# Redesigning a Minibinder Against a Bacterial RES Domain-Containing Protein

The target is a RES domain-containing protein from Bacteria.

Target sequence: MLVRVWRVVPAGHQAFDGEGTRPFGSRWVPKGLPAIYTSSTLSLAALEFFVHTDPDLLPAHLVAISADVPDDSIVREIALSGLPRTWRKIPAPAELQALGRSWIVAGKTMVLSVPSVVVPVERNYVLNPAHPEFHRIHTGEAQDFSFDPRMWKGKAGGANR
Starting minibinder: MKKRIVEVELEDPDGDIFRAYLEKDDDDTNVAYAKFPEEIPGFFSFKSPEEFIKNAVKLAKRYMKDPEIVKIEIYEE

Backbone model:
Amino acid sequence: MLVRVWRVVPAGHQAFDGEGTRPFGSRWVPKGLPAIYTSSTLSLAALEFFVHTDPDLLPAHLVAISADVPDDSIVREIALSGLPRTWRKIPAPAELQALGRSWIVAGKTMVLSVPSVVVPVERNYVLNPAHPEFHRIHTGEAQDFSFDPRMWKGKAGGANR
Amino acid sequence: MKKRIVEVELEDPDGDIFRAYLEKDDDDTNVAYAKFPEEIPGFFSFKSPEEFIKNAVKLAKRYMKDPEIVKIEIYEE
């Protein structure tokens, strides 16, 4: 079954190679390993982008990028019920990166499905671009994206409009 | 293909570290990114080098109380 995933990024940061997180690590993947974070819907991807920045600081030129995961047989799923109670904390517990490292080392799938910290009943998809079969994942063309200014009260809709 | 990278490191009283990065190349995008703690990058805009610093501090305050700049590095790749 085809799975379509989404990410929102600034236009100048569109590379689909996971190198943006390699120097620093990420919630589910330790420093030194590449990872591409995507979401199950464009709306979730937009929300993930939004919560990691400040509305006053939003970049002007965003794009939405889809990718098609050919079927769910290449997706490993981590169930919400199997996570430590602290899994949503910032900083994340080290166990999350240990799960991601184990997934990459095992190499059985190129996609890891994890619950979203922002909307835990929904899924984010972590892609391993270093996986030998990664070429089976196909990206669509980047599409211009913008947030509706009504998403931030008072700052975008101030009296001087 | 050389890029100039400006790194700003902020620390709070608890010793937590927030880092913001500006990669300057021919594209001139005026978009920087930040990492804290091991979340996905927080992208933010700026209009000047002064605003880059100011906005990095503003974003850091969403995660930590009373961040202070402890290091600014400029290097090329």

Every structure and binding effect described here is a computational prediction, not a laboratory measurement.

## Strand 4 alongside L57

The first variant carries S45F. In the starting design, binder S45 sits on strand 4, where it pairs backbone to backbone with target L57 and its side chain also hydrogen-bonds to the L57 backbone. The variant ranks far worse, and the starting design remains the incumbent. No trustworthy complex is predicted, so there are no new contacts to compare. Phenylalanine is much larger than serine and cannot make its side-chain hydrogen bond, which probably hurts.

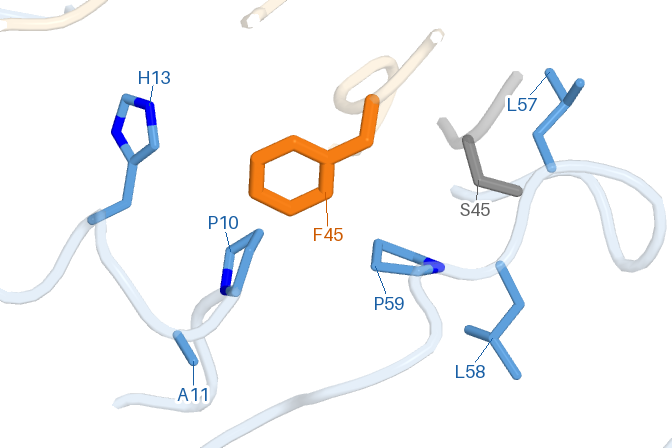
Binder S45F, with the old side chain in gray, the new one in orange and target residues including L57, L58 and P59 in blue. Throughout, dashed lines are the polar contacts of just the one model drawn; some don't hold up in repeat predictions, and the text doesn't count them.

## Strand 3 and helix 1

The next substitution is Y33Q, on strand 3. Y33 only grazes target H13 and F24. The variant ranks worse than the incumbent, which stays in place. Q33 makes equally light contact, now with H13 and G20, while binder L59 gains contact with target D54. Lost aromatic surface near F24 may matter, but contacts this slight do not settle it.

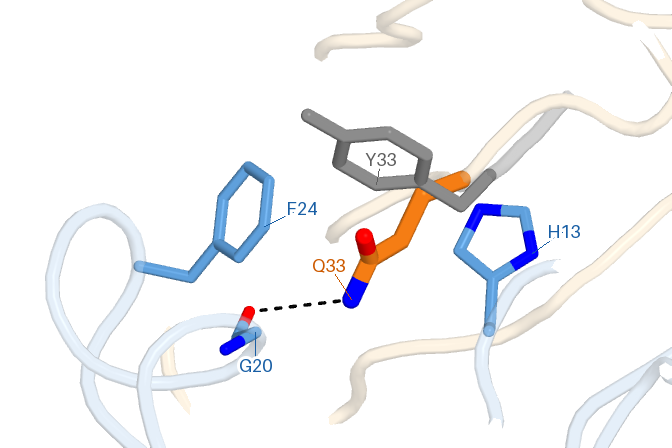
Binder Y33Q near target H13, G20 and F24.

Four substitutions then arrive together: Y33L, F43S, K58H and L59N. F43, on strand 4, packs against target P10, H13 and F49, and its backbone hydrogen-bonds to T53. On helix 1, K58 forms salt bridges with D54 and D56 and lies against L57, while L59 rests on T53. Predicted binding is far weaker, so the incumbent is kept. The model offers no reliable pose. Replacing F43 with small, polar serine plausibly costs apolar contact, but the four changes cannot be separated.

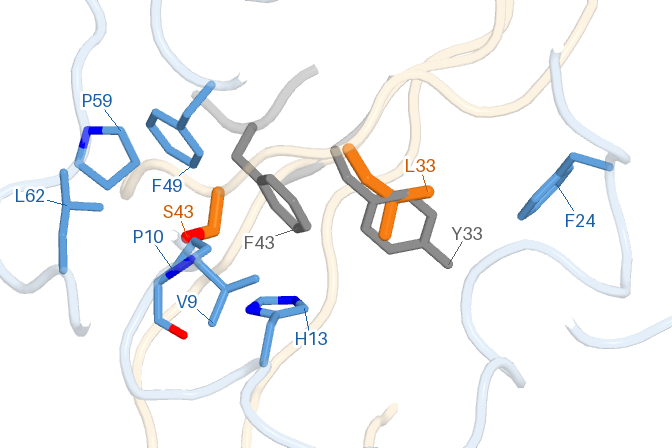
Binder F43S and Y33L, laid onto the earlier design's pose, near target P10, H13, F24 and F49.

K35S is tried alone. K35, on strand 3, packs against target F24 and hydrogen-bonds through its side chain to the G25 backbone. This variant is predicted to impair binding severely, and the incumbent does not change. Again the prediction yields no dependable pose. Serine is shorter and uncharged, so the bond to G25 is probably lost, though that alone seems a thin explanation for so large a drop.

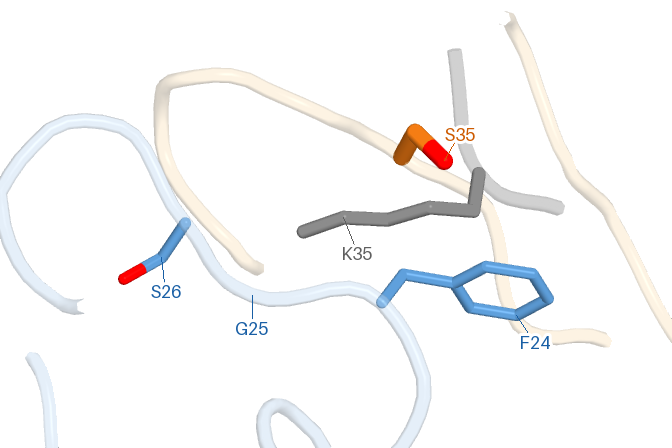
Binder K35S beside target F24, G25 and S26.

On helix 1, L59H replaces the leucine that packs against target T53. The variant ranks far worse and is set aside. Its placement on the target is too uncertain to interpret. Histidine is more polar than leucine, so it may suit this packed position poorly.

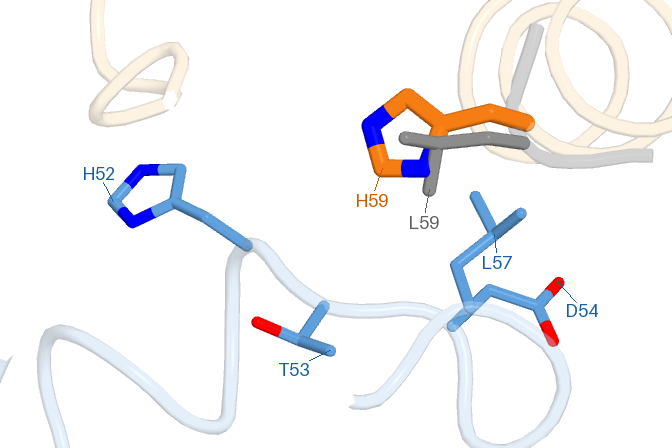
Binder L59H near target H52, T53, D54 and L57.

## Strands 3 and 4 and the loop between them

The next variant combines Y33Q, K35S, E38G and F43Y. E38, in the loop, touches target S26 and pairs backbone to backbone with R27; the other three positions have the contacts already described. Predicted binding is stronger, and this variant becomes the incumbent. Q33 now hydrogen-bonds through its side chain to the G20 backbone. S35 keeps contact with F24 but gives up lysine's bond to G25, G38 retains the R27 pairing, and Y43 preserves all of F43's listed contacts. The new bond to G20 may help, but credit belongs to the set: Y33Q and K35S each rank lower alone in the starting design.

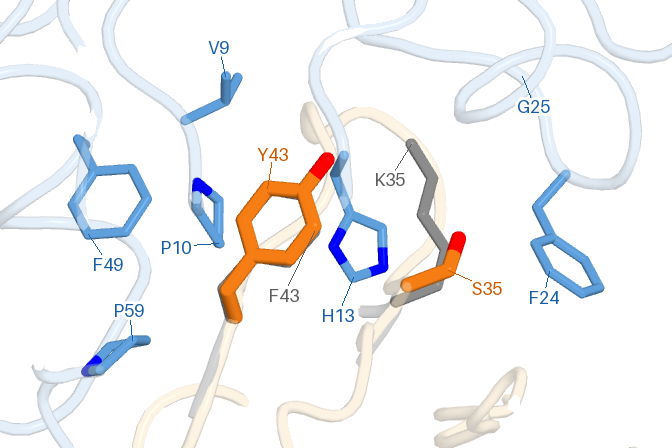
Binder F43Y and K35S near target P10, H13, F24, G25 and F49.

Four neighboring loop substitutions follow: G38E, E39L, I40Y and P41Y. In the incumbent, G38 pairs with the R27 backbone. E39 forms a salt bridge with R27, hydrogen-bonds to H52 and packs against I90. I40 contacts Y37 and H52, and P41 contacts T21. The variant ranks far worse, leaving the incumbent unchanged. E38 moves onto target Q97 without the backbone pairing, and L39 keeps only I90. Y40 stays at H52, adding a bond to its backbone, and Y41 touches G20 and T21. Elsewhere, Q33 loses its G20 bond and F36 its contacts with I90 and P91. Uncharged leucine cannot replace glutamate's salt bridge, a likely part of the cost, though the changes are not isolated.

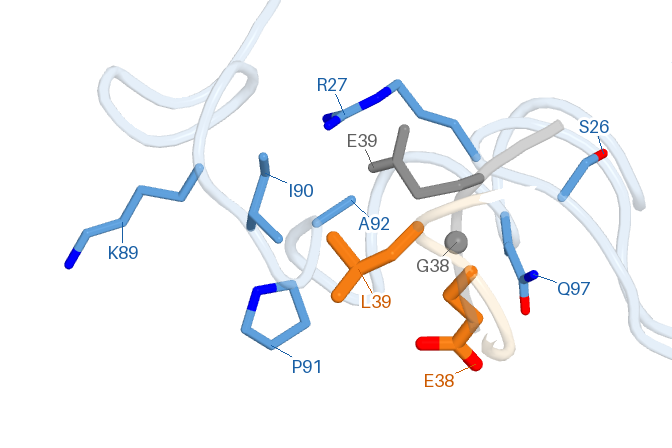
Binder E39L and G38E near target S26, R27, I90 and Q97.

## Strand 2 facing F24

Y21R changes a strand 2 residue that packs against target F24. The variant is predicted to improve binding and becomes the new incumbent. R21 contacts both P23 and F24, and Q33 also reaches F24. In exchange, S35 loses F24, E39 trades its H52 bond for packing on R27, and binder R19 now lies near the like-charged target K31. Arginine's longer side chain may help by reaching P23, but the mixed contact changes leave the gain only partly explained.

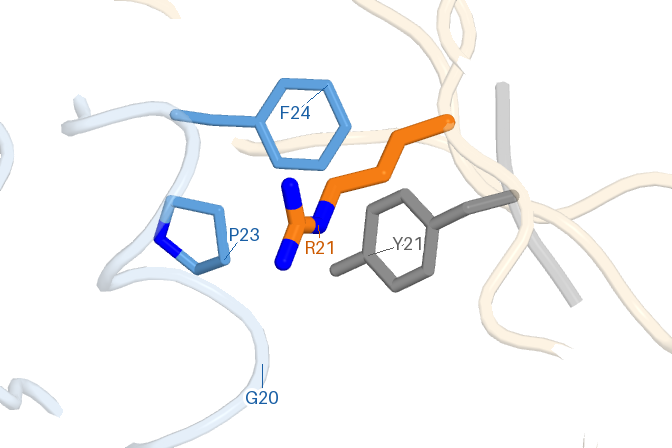
Binder Y21R near target G20, P23 and F24.

## The loop near R27 and I90

P41V alters the loop proline that packs against target T21 and F24. Predicted binding is far weaker, and the incumbent holds. V41 keeps F24 but loses T21. E39 gives up its packing on R27 and its hydrogen bond to the A92 backbone, while S35 regains F24 and R62 bonds to the V51 backbone. With gains and losses so mixed, the contacts do not account for the size of the drop.

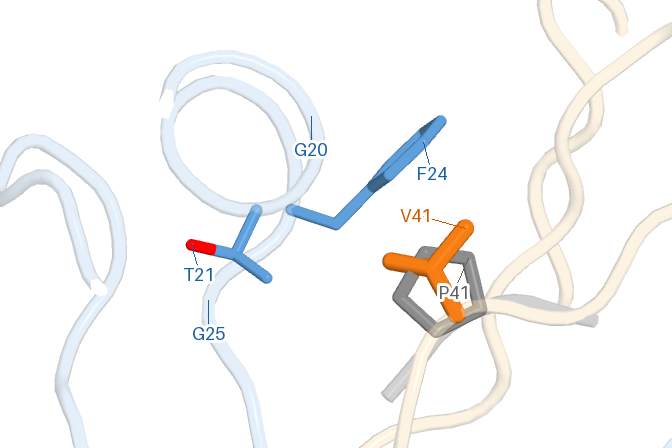
Binder P41V near target G20, T21, F24 and G25.

In G38D, the substituted glycine pairs backbone to backbone with target R27. The variant ranks far worse and is not carried forward. D38 keeps that pairing and even adds packing and a hydrogen bond to H52. Nearby, however, E39 loses its bond to A92 and P41 loses F24. Aspartate's added size and charge may disturb these neighbors, although the listed contacts alone would not predict so large a fall.

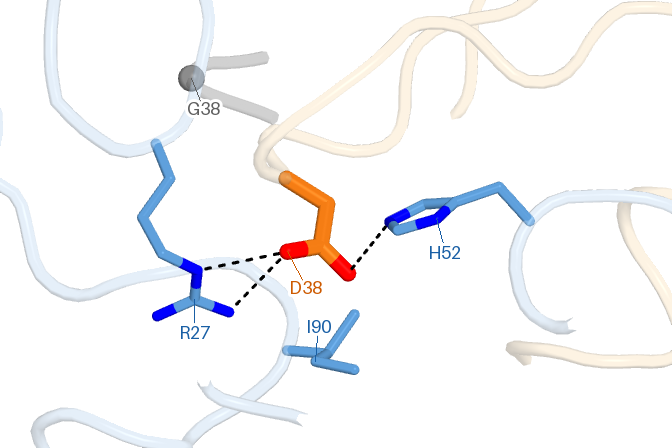
Binder G38D near target R27, H52 and I90, with the old binder laid onto the new pose.

E39H replaces a glutamate that packs against target R27 and I90, forms a salt bridge with R27 and hydrogen-bonds to the A92 backbone. This variant ranks worse, and the incumbent stays. H39 still touches I90 and gains H52, but the salt bridge and the A92 bond disappear. Losing a negative charge opposite positively charged R27 is the likely reason.

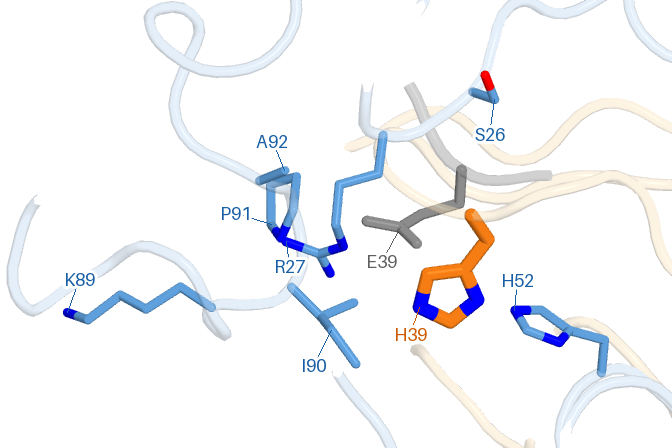
Binder E39H near target R27, H52, I90 and A92.

The next variant spans two regions with R19K, R21N, F36Y and E39I. R19 sits near like-charged target K31, R21 packs against P23 and F24, and F36 rests on I90 and P91; E39 has the contacts just described. Predicted binding is far weaker, so none of the four is kept. K19 touches F24 but remains close to K31, N21 loses P23, and Y36 keeps both of its contacts. I39 packs against H52 and I90 without a salt bridge. That missing charge pair probably contributes, but the blame cannot be divided among the four.

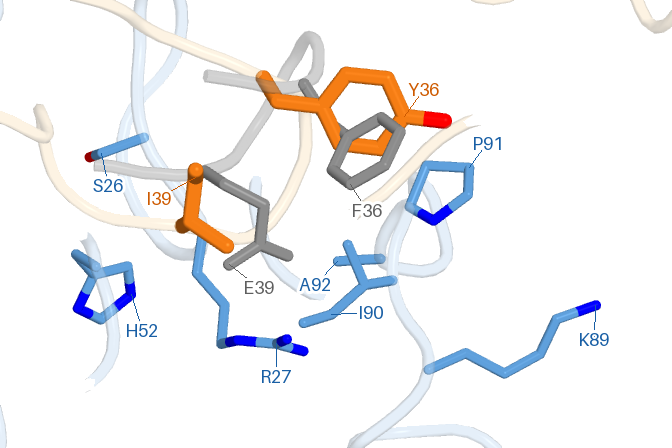
Binder E39I and F36Y near target R27, H52, I90 and P91.

## Strand 4 and its neighbors

S45I returns to the serine that hydrogen-bonds to the target L57 backbone through both its backbone and its side chain. The variant ranks worse, and the incumbent is retained. I45 keeps the backbone pairing and packs against L57 and P59, but the side-chain bond is gone. The added apolar contact apparently does not repay that loss.

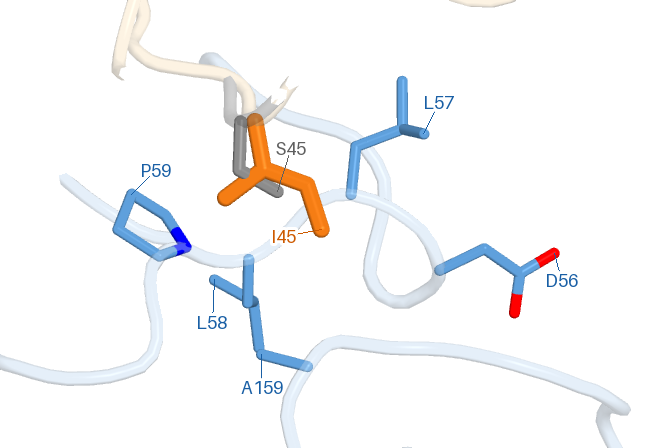
Binder S45I near target D56, L57, L58 and P59.

A further set joins V31D, Q33S, G42E and Y43M. V31 packs against target P10, H13 and P59, and Q33 bonds to the G20 backbone and touches F24. G42 only brushes H52, while Y43 packs against P10, H13 and F49 and bonds to T53 through its backbone. The variant ranks far worse and is dropped. The modelled complex is too uncertain to show what replaces these contacts. Charged aspartate seems ill suited beside P10 and P59, but no single substitution can be held responsible.

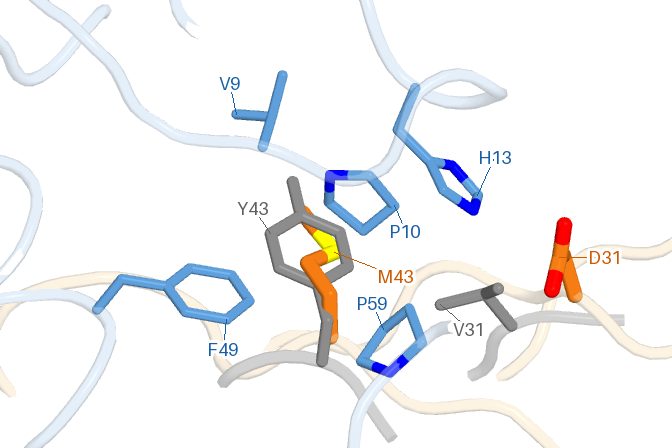
Binder Y43M and V31D near target V9, P10, H13, F49 and P59.

## Strand 2 near K31

R19F removes the strand 2 arginine that lies close to target K31. The variant ranks better and becomes the incumbent. F19 packs against F24, R62 gains T53 and Y63 gains I90. On the other side, E39 loses packing on R27 and its bond to A92, and K58 loses its packing on D56. Trading a like-charge clash for aromatic contact with F24 is a plausible reason for the gain.

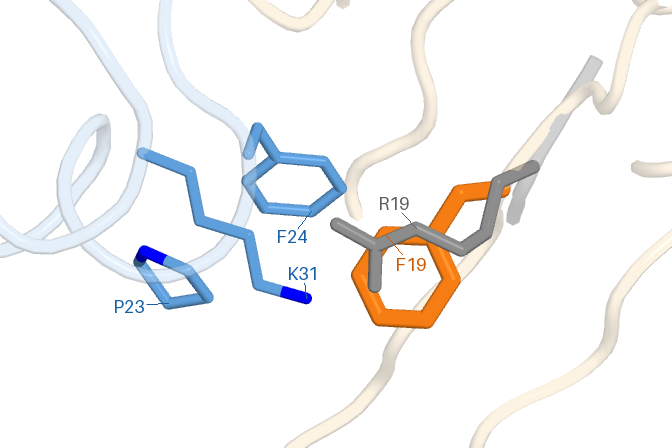
Binder R19F near target P23, F24 and K31.

## The middle of strand 4

Y43V changes the tyrosine that packs against target P10, H13 and F49 while its backbone bonds to T53. Predicted binding is far weaker, and the incumbent remains. V43 keeps P10, F49 and the backbone bond and gains P59, but loses H13. Contacts from R62 to T53 and from Y63 to I90 also vanish. Valine's smaller, nonaromatic side chain probably fills this site less well.

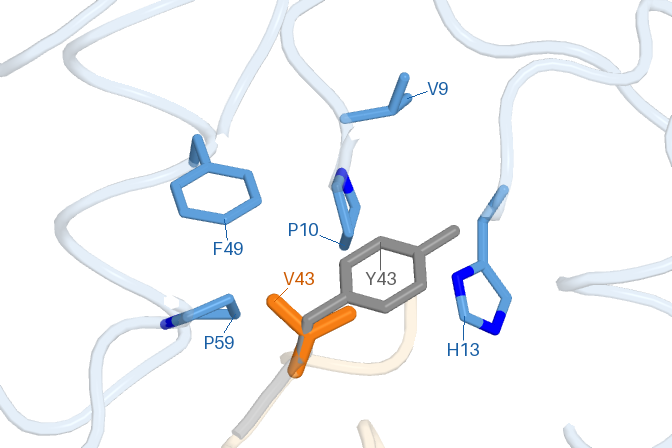
Binder Y43V near target P10, H13, F49 and P59.

S45M puts a long, flexible side chain where serine bonds to the target L57 backbone. It ranks worse and is not adopted. M45 keeps the backbone pairing and packs against L57 and L58, yet the side-chain bond is lost. Y63 also trades its packing on I90 for a bond to the V51 backbone. As with isoleucine, extra apolar contact does not seem to compensate for serine's lost polar one.

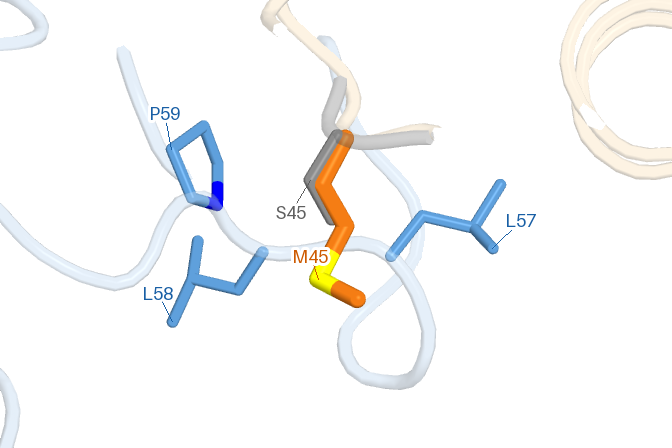
Binder S45M near target L57, L58 and P59.

Y43Q tests a polar, nonaromatic side chain in place of the same tyrosine, with its contacts to P10, H13 and F49. The variant ranks far worse, and the incumbent is unchanged. Q43 keeps P10, F49 and the backbone bond to T53 but loses H13. F36 also loses I90, P41 loses T21, and S45 loses its side-chain bond to L57. Missing aromatic surface is the likely common problem with valine and glutamine here.

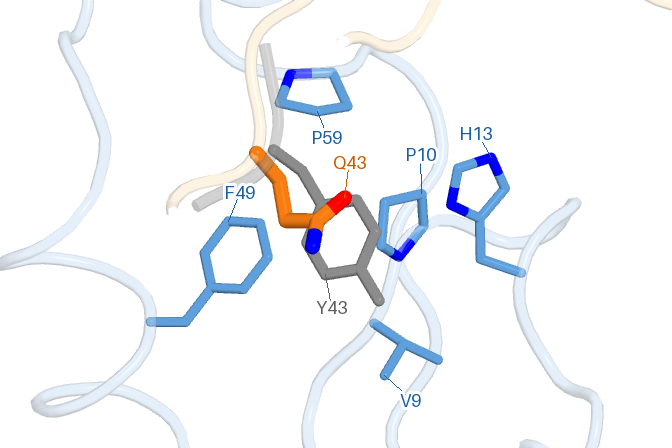
Binder Y43Q near target P10, H13, F49 and P59.

The overall best is therefore the R19F variant, which also carries Y21R, Y33Q, K35S, E38G and F43Y. It ranks far better than the starting design.

Final minibinder: MKKRIVEVELEDPDGDIFFARLEKDDDDTNVAQASFPGEIPGYFSFKSPEEFIKNAVKLAKRYMKDPEIVKIEIYEE

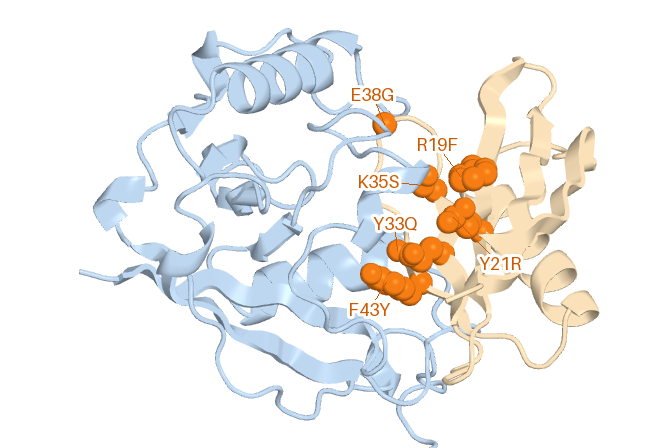
The whole final complex, with the target in pale blue, the binder in pale orange and the side chains that differ from the start as orange spheres.

## What this target wants from a binder

The predictions favor an aromatic residue at binder position 43, against target P10, H13 and F49. Valine and glutamine each fail there alone, while serine and methionine appear only in losing combinations. Position 45 favors small, polar serine, whose side chain can bond to the L57 backbone; phenylalanine, isoleucine and methionine all rank lower.

Around target F24, phenylalanine at 19 and arginine at 21 are each supported by a single substitution. Positive charge at 19 is best avoided because K31 is close. Glutamine at 33 and serine at 35 are favored only as part of the winning combination, since each ranks lower alone in the starting design.

In the loop, glutamate at 39 suits R27, and histidine in its place ranks worse. Glycine at 38 and proline at 41 are also worth keeping: aspartate and valine, respectively, cost a great deal, for reasons the contacts leave unclear. On helix 1, leucine at 59 is preferred to histidine beside T53. K58 and R62 form salt bridges with acidic D56 and D54 in the final model, so positive charge makes sense there, though neither position is tested alone. V31 likewise packs against P10, H13 and P59, but the case against a charge there rests on one combined variant.